Engineer: What is the target?

Analyst: A DUF7661 domain-containing protein from Oxalobacteraceae, possibly just one domain of it. The site combines loop residues, several of them hydrophobic, with a helical surface bearing aromatic and acidic side chains.

Engineer: The target sequence is: MPAIKFNVFGRLVQVVHTAEGWRSYYPGADGKRRPASFIIPDFIEEDELVQYLGDLFHESASPGNPEVLRLD

The starting nanobody, numbered sequentially along its chain, is: QVQLVESGGALVQPGGSLRLSCAASGFTLRYGYMRWYRQAPGKEREWVAGMILSTGRTSYEDSVKGRFTISRDDARNTVYLQMNSLKPEDTAVYYCNVNGVNEYWGQGTQVTVSS

Predicted complex (target, then binder):
Amino acid sequence: MPAIKFNVFGRLVQVVHTAEGWRSYYPGADGKRRPASFIIPDFIEEDELVQYLGDLFHESASPGNPEVLRLD
Amino acid sequence: QVQLVESGGALVQPGGSLRLSCAASGFTLRYGYMRWYRQAPGKEREWVAGMILSTGRTSYEDSVKGRFTISRDDARNTVYLQMNSLKPEDTAVYYCNVNGVNEYWGQGTQVTVSS
């Protein structure tokens, strides 16, 4: 399944919908991605991901990075 | 310091009720994904229920639906698990967990359902 890409208040995040639910990753500069420790509940729909990540990482918002953006 | 503390575990008879508490200190229970887990002796820890703290949206494992309810008291910075119609199969150590930017676990509270 292709990854859905986000800029979460300045941090890149990738999310993949698998048969076992959502999996989240931080991409590395080496082209390898590492599993993120945060959980996306299975009942969250794809169009709810921006809001969920925004709420989850709320304290990371800054004037230079004020929002969550879907990149793809 | 950041801490989650469960309380309310007890010995109860089958068919009884019990309310567990998960009190947070050092951070506010407003954002993140709050979960209740349980672990019976000799078994793996299993997910029981969860609440998305920003919206209050809840979900439950099939075997506890209709019997267990998550609620919260924002003034006390505490989340509850109301457990009704308890069965011997519900015997376990119950843990609260908050997942988000960081992950925090409580120490667990023992629930025993036995006649």

What kind of evidence is there?

Analyst: All structures and binding changes are computed, and no measurement confirms them.

Engineer: What does p.Asn102Asp do? This binder CDR3 asparagine has no lasting target contact.

Analyst: Predicted binding is greatly reduced, and the nanobody cannot be placed reliably. The contacts do not explain it.

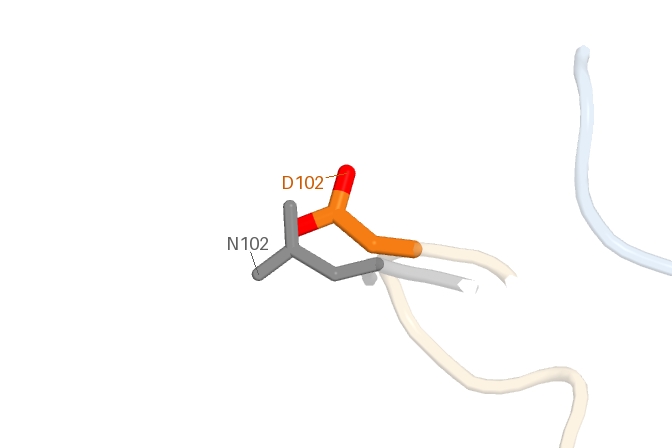
Close-up of p.Asn102Asp, with no target residue near enough to draw; throughout the close-ups, old side chains are gray, new ones orange and target residues blue. In every panel, a dashed line is a polar contact in that particular model; the description keeps to bonds found in a majority of the models.

Engineer: And p.Thr55Asp with p.Gly56Asp in CDR2? The threonine grazes the target's Asp55, while the glycine makes no regular contact.

Analyst: Predicted affinity falls, leaving the pose uncertain. Added negative charge may repel the target's Asp55, though neither replacement is isolated.

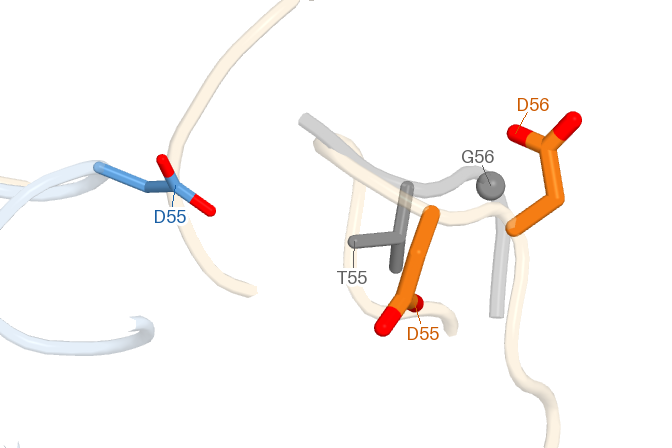
Replacements p.Thr55Asp and p.Gly56Asp with target Asp55.

Engineer: What about p.Tyr31Phe with p.Arg35Tyr in CDR1? Tyr31 rests against target Asp55 and His58, and Arg35 brushes target Ile39.

Analyst: The design ranks far worse, with no dependable pose. Losing a hydroxyl beside polar residues could matter, as could losing the arginine's charge.

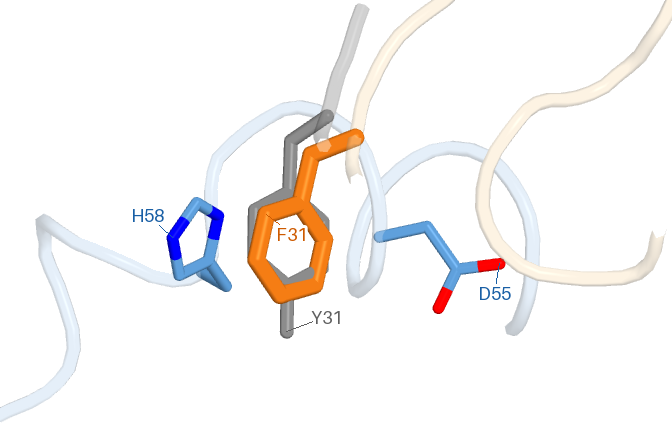
Replacement p.Tyr31Phe with target Asp55 and His58.

Engineer: How does p.Tyr33Lys fare? That CDR1 ring lies against target Ile39 and Pro41.

Analyst: It is predicted to bind much more weakly, and its contacts are unresolved. A flexible, charged lysine probably covers this hydrophobic patch poorly.

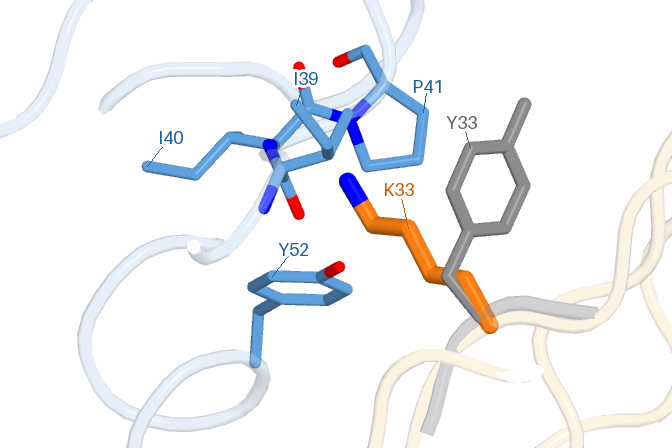
Replacement p.Tyr33Lys, overlaid on the earlier pose, with target Ile39, Ile40, Pro41 and Tyr52.

Engineer: And p.Arg57Asn? This CDR2 arginine lies on target Phe43, hydrogen-bonds to its backbone and forms a salt bridge with target Glu48.

Analyst: Predicted binding is far weaker, with no clear arrangement of the complex. Asparagine is short and neutral, so it cannot supply the salt bridge and probably cannot reach the backbone.

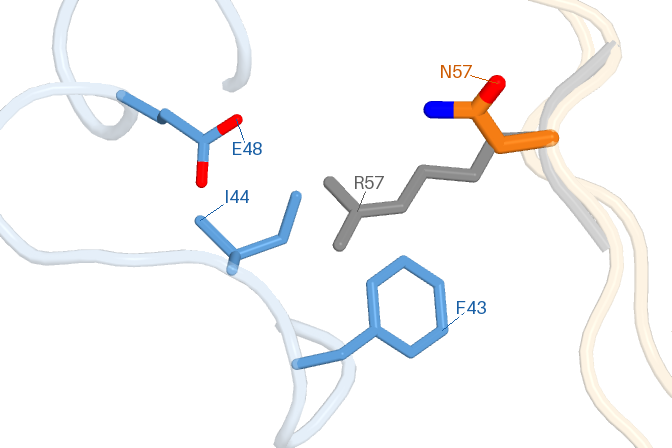
Replacement p.Arg57Asn, overlaid on the earlier pose, with target Phe43, Ile44 and Glu48.

Engineer: What about p.Arg35Gln, where the arginine only skims target Ile39?

Analyst: Predicted affinity falls sharply, and the placement becomes unreliable. So light a contact does not explain that. Both designs lacking Arg35 fare badly, suggesting a role for its charge or its support of nearby binder residues.

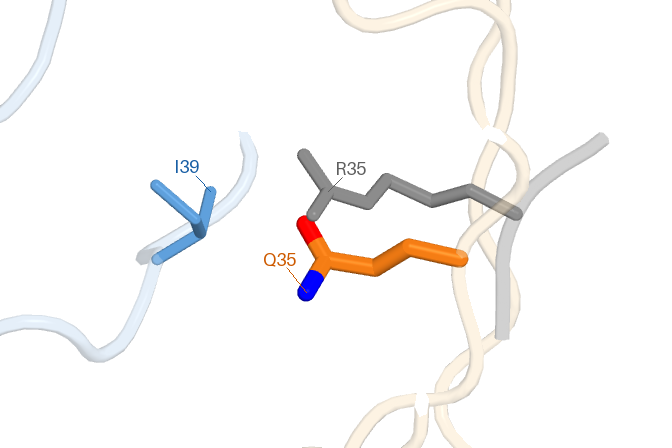
Replacement p.Arg35Gln with target Ile39.

Engineer: How about p.Tyr33Ile with p.Val101Phe? Tyr33 covers target Ile39 and Pro41, and Val101 in CDR3 meets target Phe57.

Analyst: That ranks much worse and yields no trustworthy pose. Isoleucine lacks the flat ring, and phenylalanine may crowd Phe57. Either could be responsible.

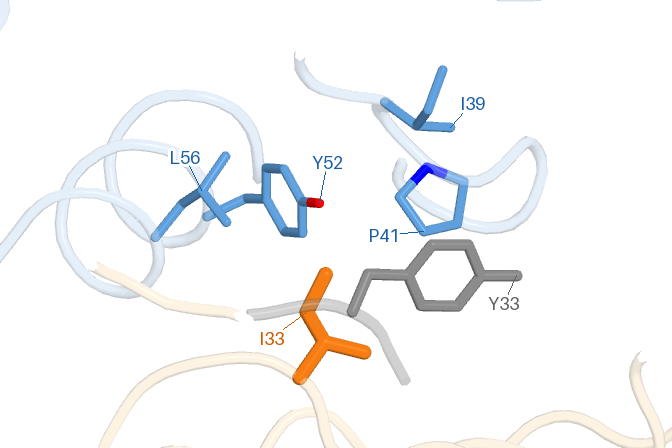
Replacement p.Tyr33Ile with target Ile39, Pro41, Tyr52 and Leu56.

Engineer: And p.Tyr31Leu, at the ring beside target Asp55 and His58?

Analyst: Predicted binding is strongly reduced, with the interface left undefined. Like phenylalanine, leucine is wholly nonpolar, so this spot may favor tyrosine's combination of ring and hydroxyl.

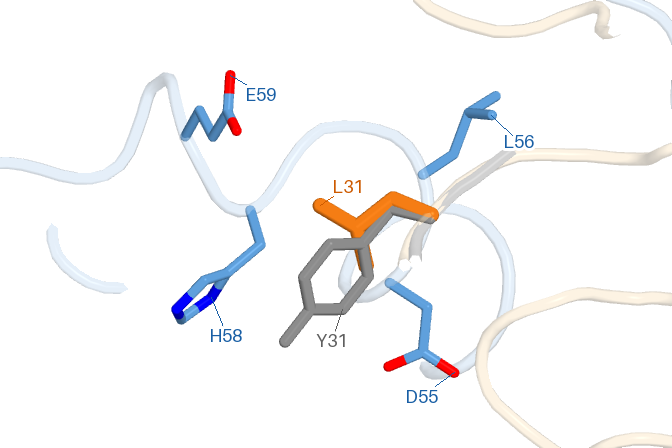
Replacement p.Tyr31Leu with target Asp55, Leu56, His58 and Glu59.

Engineer: What happens with p.Ser54Tyr? This CDR2 serine sits against target Asp55 and hydrogen-bonds to it.

Analyst: The design is predicted to bind more weakly, in an uncertain orientation. Tyrosine holds its hydroxyl much farther out, probably too far for the same bond.

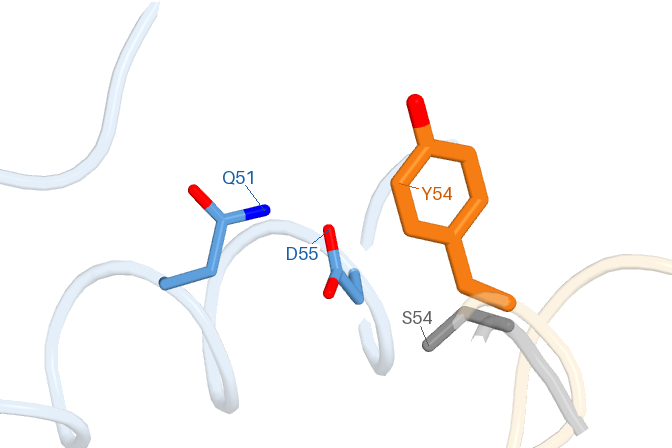
Replacement p.Ser54Tyr with target Gln51 and Asp55.

Engineer: And p.Tyr33Trp with p.Asn102Glu? Tyr33 contacts target Ile39 and Pro41, while Asn102 has no consistent partner.

Analyst: It ranks worse, without a well-defined complex. Tryptophan may be too bulky, but the other design with an acid at 102 also loses ground, so the cause is unclear.

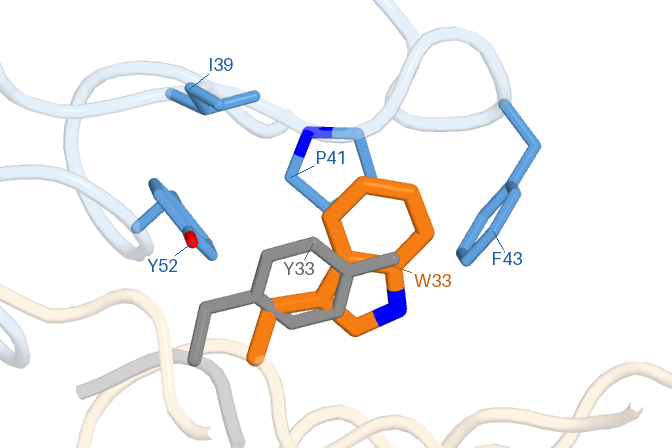
Replacement p.Tyr33Trp with target Ile39, Pro41, Phe43 and Tyr52.

Engineer: What of p.Arg57Tyr with p.Asn99Tyr? Arg57 holds target Phe43 and Glu48. Asn99 in CDR3 hydrogen-bonds to the backbone of target Ser37 and Ile39, and nestles against Phe38 and Ile39.

Analyst: Predicted affinity falls steeply, and no credible pose emerges. Tyrosines plausibly reproduce neither the salt bridge nor the compact amide's bonds, though their effects cannot be separated.

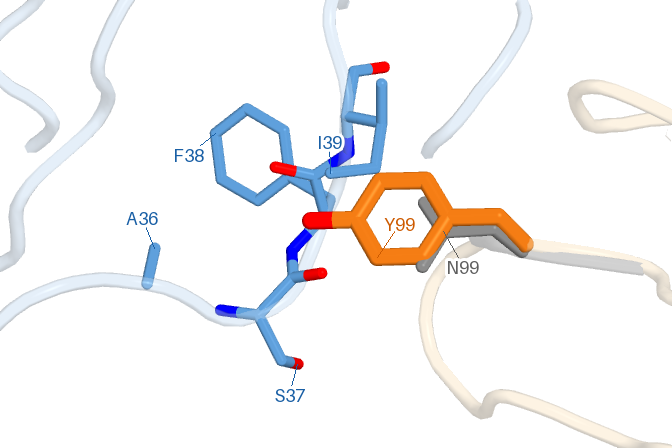
Replacement p.Asn99Tyr, overlaid on the earlier pose, with target Ala36, Ser37, Phe38 and Ile39.

Engineer: And p.Tyr33Trp with p.Arg57Lys? The old residues engage target Ile39 and Pro41, and Phe43 and Glu48, respectively.

Analyst: Predicted binding is much weaker, and the contacts cannot be assigned. Lysine keeps the charge but lacks arginine's flat, multiply hydrogen-bonding tip. That may matter, although tryptophan could share the blame.

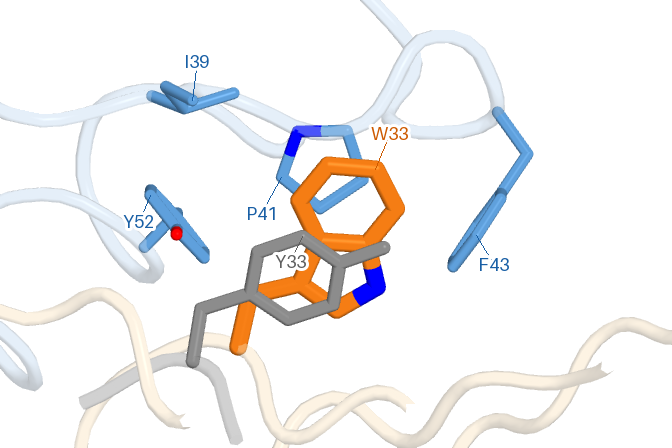
Close-up of p.Tyr33Trp and target Ile39, Pro41, Phe43 and Tyr52.

Engineer: How does p.Gly32Asn do? This CDR1 glycine just reaches target Leu56.

Analyst: Predicted binding is reduced, and the pose is in doubt. A side chain here may crowd Leu56 or restrict the loop's shape.

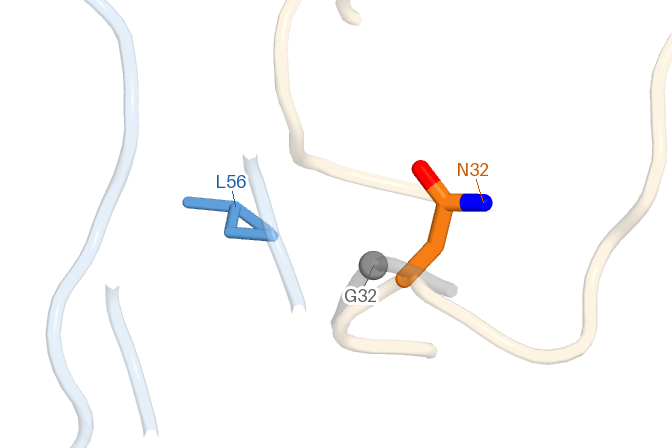
Replacement p.Gly32Asn with target Leu56.

Engineer: And p.Ile52Leu? This CDR2 isoleucine sits among target Pro41, Phe43, Ile44 and Tyr52.

Analyst: The design ranks far worse and has no reliable placement. Leucine is equally large and similarly hydrophobic but branches farther out, so exact shape seems important.

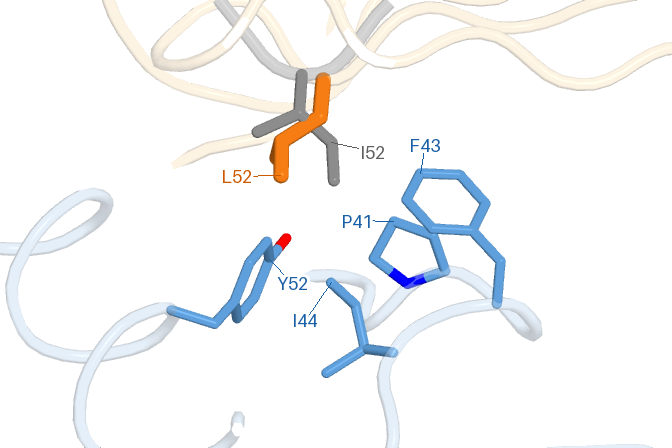
Replacement p.Ile52Leu with target Pro41, Phe43, Ile44 and Tyr52.

Engineer: What about p.Ser59Gly? This CDR2 serine presses against target Phe43.

Analyst: It is predicted to bind more tightly than the start and becomes the best design so far. Gly59 only grazes Phe43, but the binder's Tyr33 and framework Trp47 now lie against that ring. Removing the side chain probably lets Phe43 settle among these aromatics. The gain comes despite binder Asn99 losing its Ser37 hydrogen bond and Phe38 contact.

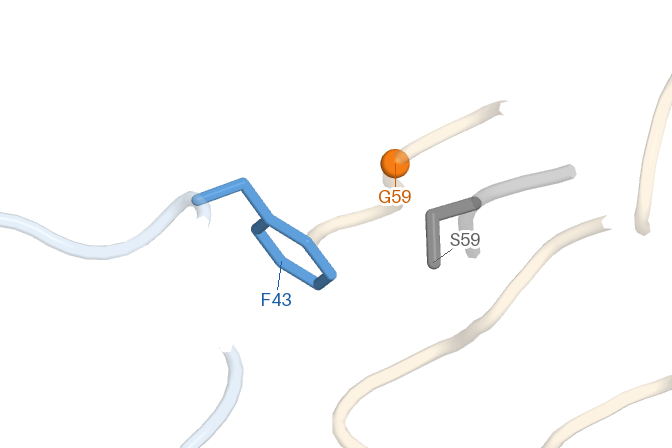
Replacement p.Ser59Gly with target Phe43.

Engineer: On that background, what do p.Met34Leu and p.Thr58Leu do? Met34 in CDR1 has no persistent target contact, and Thr58 in CDR2 brushes target Phe43.

Analyst: Predicted affinity rises over the best design so far, and both are carried forward. Leu34 stays off the target and Leu58 still only brushes Phe43, so the contacts offer no explanation. Either might help support the loops.

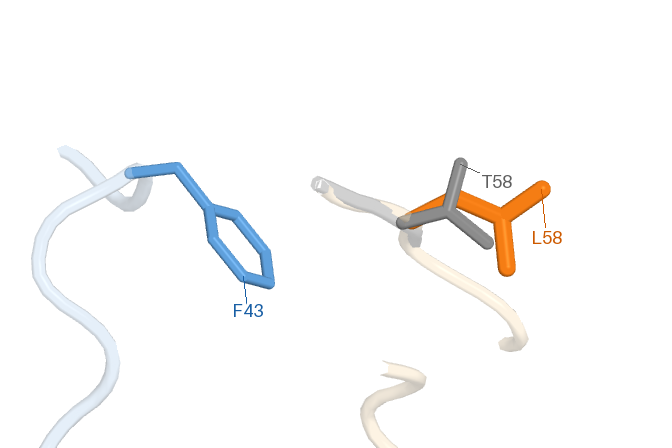
Replacement p.Thr58Leu with target Phe43.

Engineer: Adding to those, what about p.Gly56Ser in CDR2 with p.Glu103Asp in CDR3? Neither old residue keeps contact with the target.

Analyst: Predicted binding is improved again, and both are kept. Neither new residue engages the target consistently, so any benefit is presumably indirect and cannot be credited to one alone.

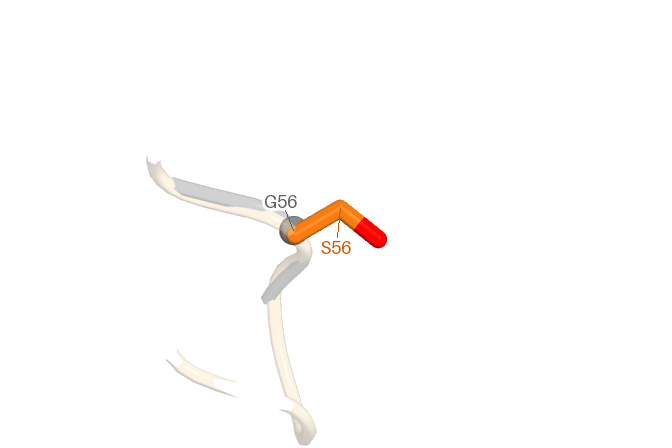
Replacement p.Gly56Ser, with no target residue near enough to draw.

Engineer: Which design is best overall?

Analyst: This last one, combining p.Met34Leu, p.Gly56Ser, p.Thr58Leu, p.Ser59Gly and p.Glu103Asp. It ranks far better than the start, with a confidently modelled interface.

Its sequence is: QVQLVESGGALVQPGGSLRLSCAASGFTLRYGYLRWYRQAPGKEREWVAGMILSTSRLGYEDSVKGRFTISRDDARNTVYLQMNSLKPEDTAVYYCNVNGVNDYWGQGTQVTVSS

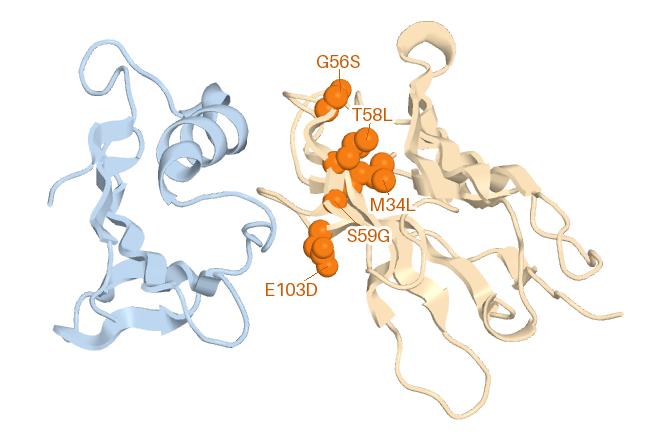
The whole final complex, with the target pale blue, the binder pale orange and side chains that differ from the start as orange spheres.

Engineer: So what does this target want from a binder?

Analyst: The predictions favor a close hydrophobic fit around the target's Ile39, Pro41, Phe43 and Tyr52. The binder supplies it through the rings of Tyr33 and Trp47 and the branched Ile52, with Gly59 apparently leaving room for Phe43.

Around that core, they favor arginine at binder position 57 for target Glu48 and the Phe43 backbone, a small hydrogen-bond donor at 54 for target Asp55, and tyrosine at 31 against Asp55 and His58. Binder Asn99 bonds to the Ile39 backbone and Val101 meets Phe57, though neither is varied alone.

They disfavor replacing these anchors, even with a close relative such as leucine at 52. They also caution against adding acids at binder positions 55, 56 or 102, enlarging Gly32 or removing Arg35, since even residues with little target contact can carry a predicted cost.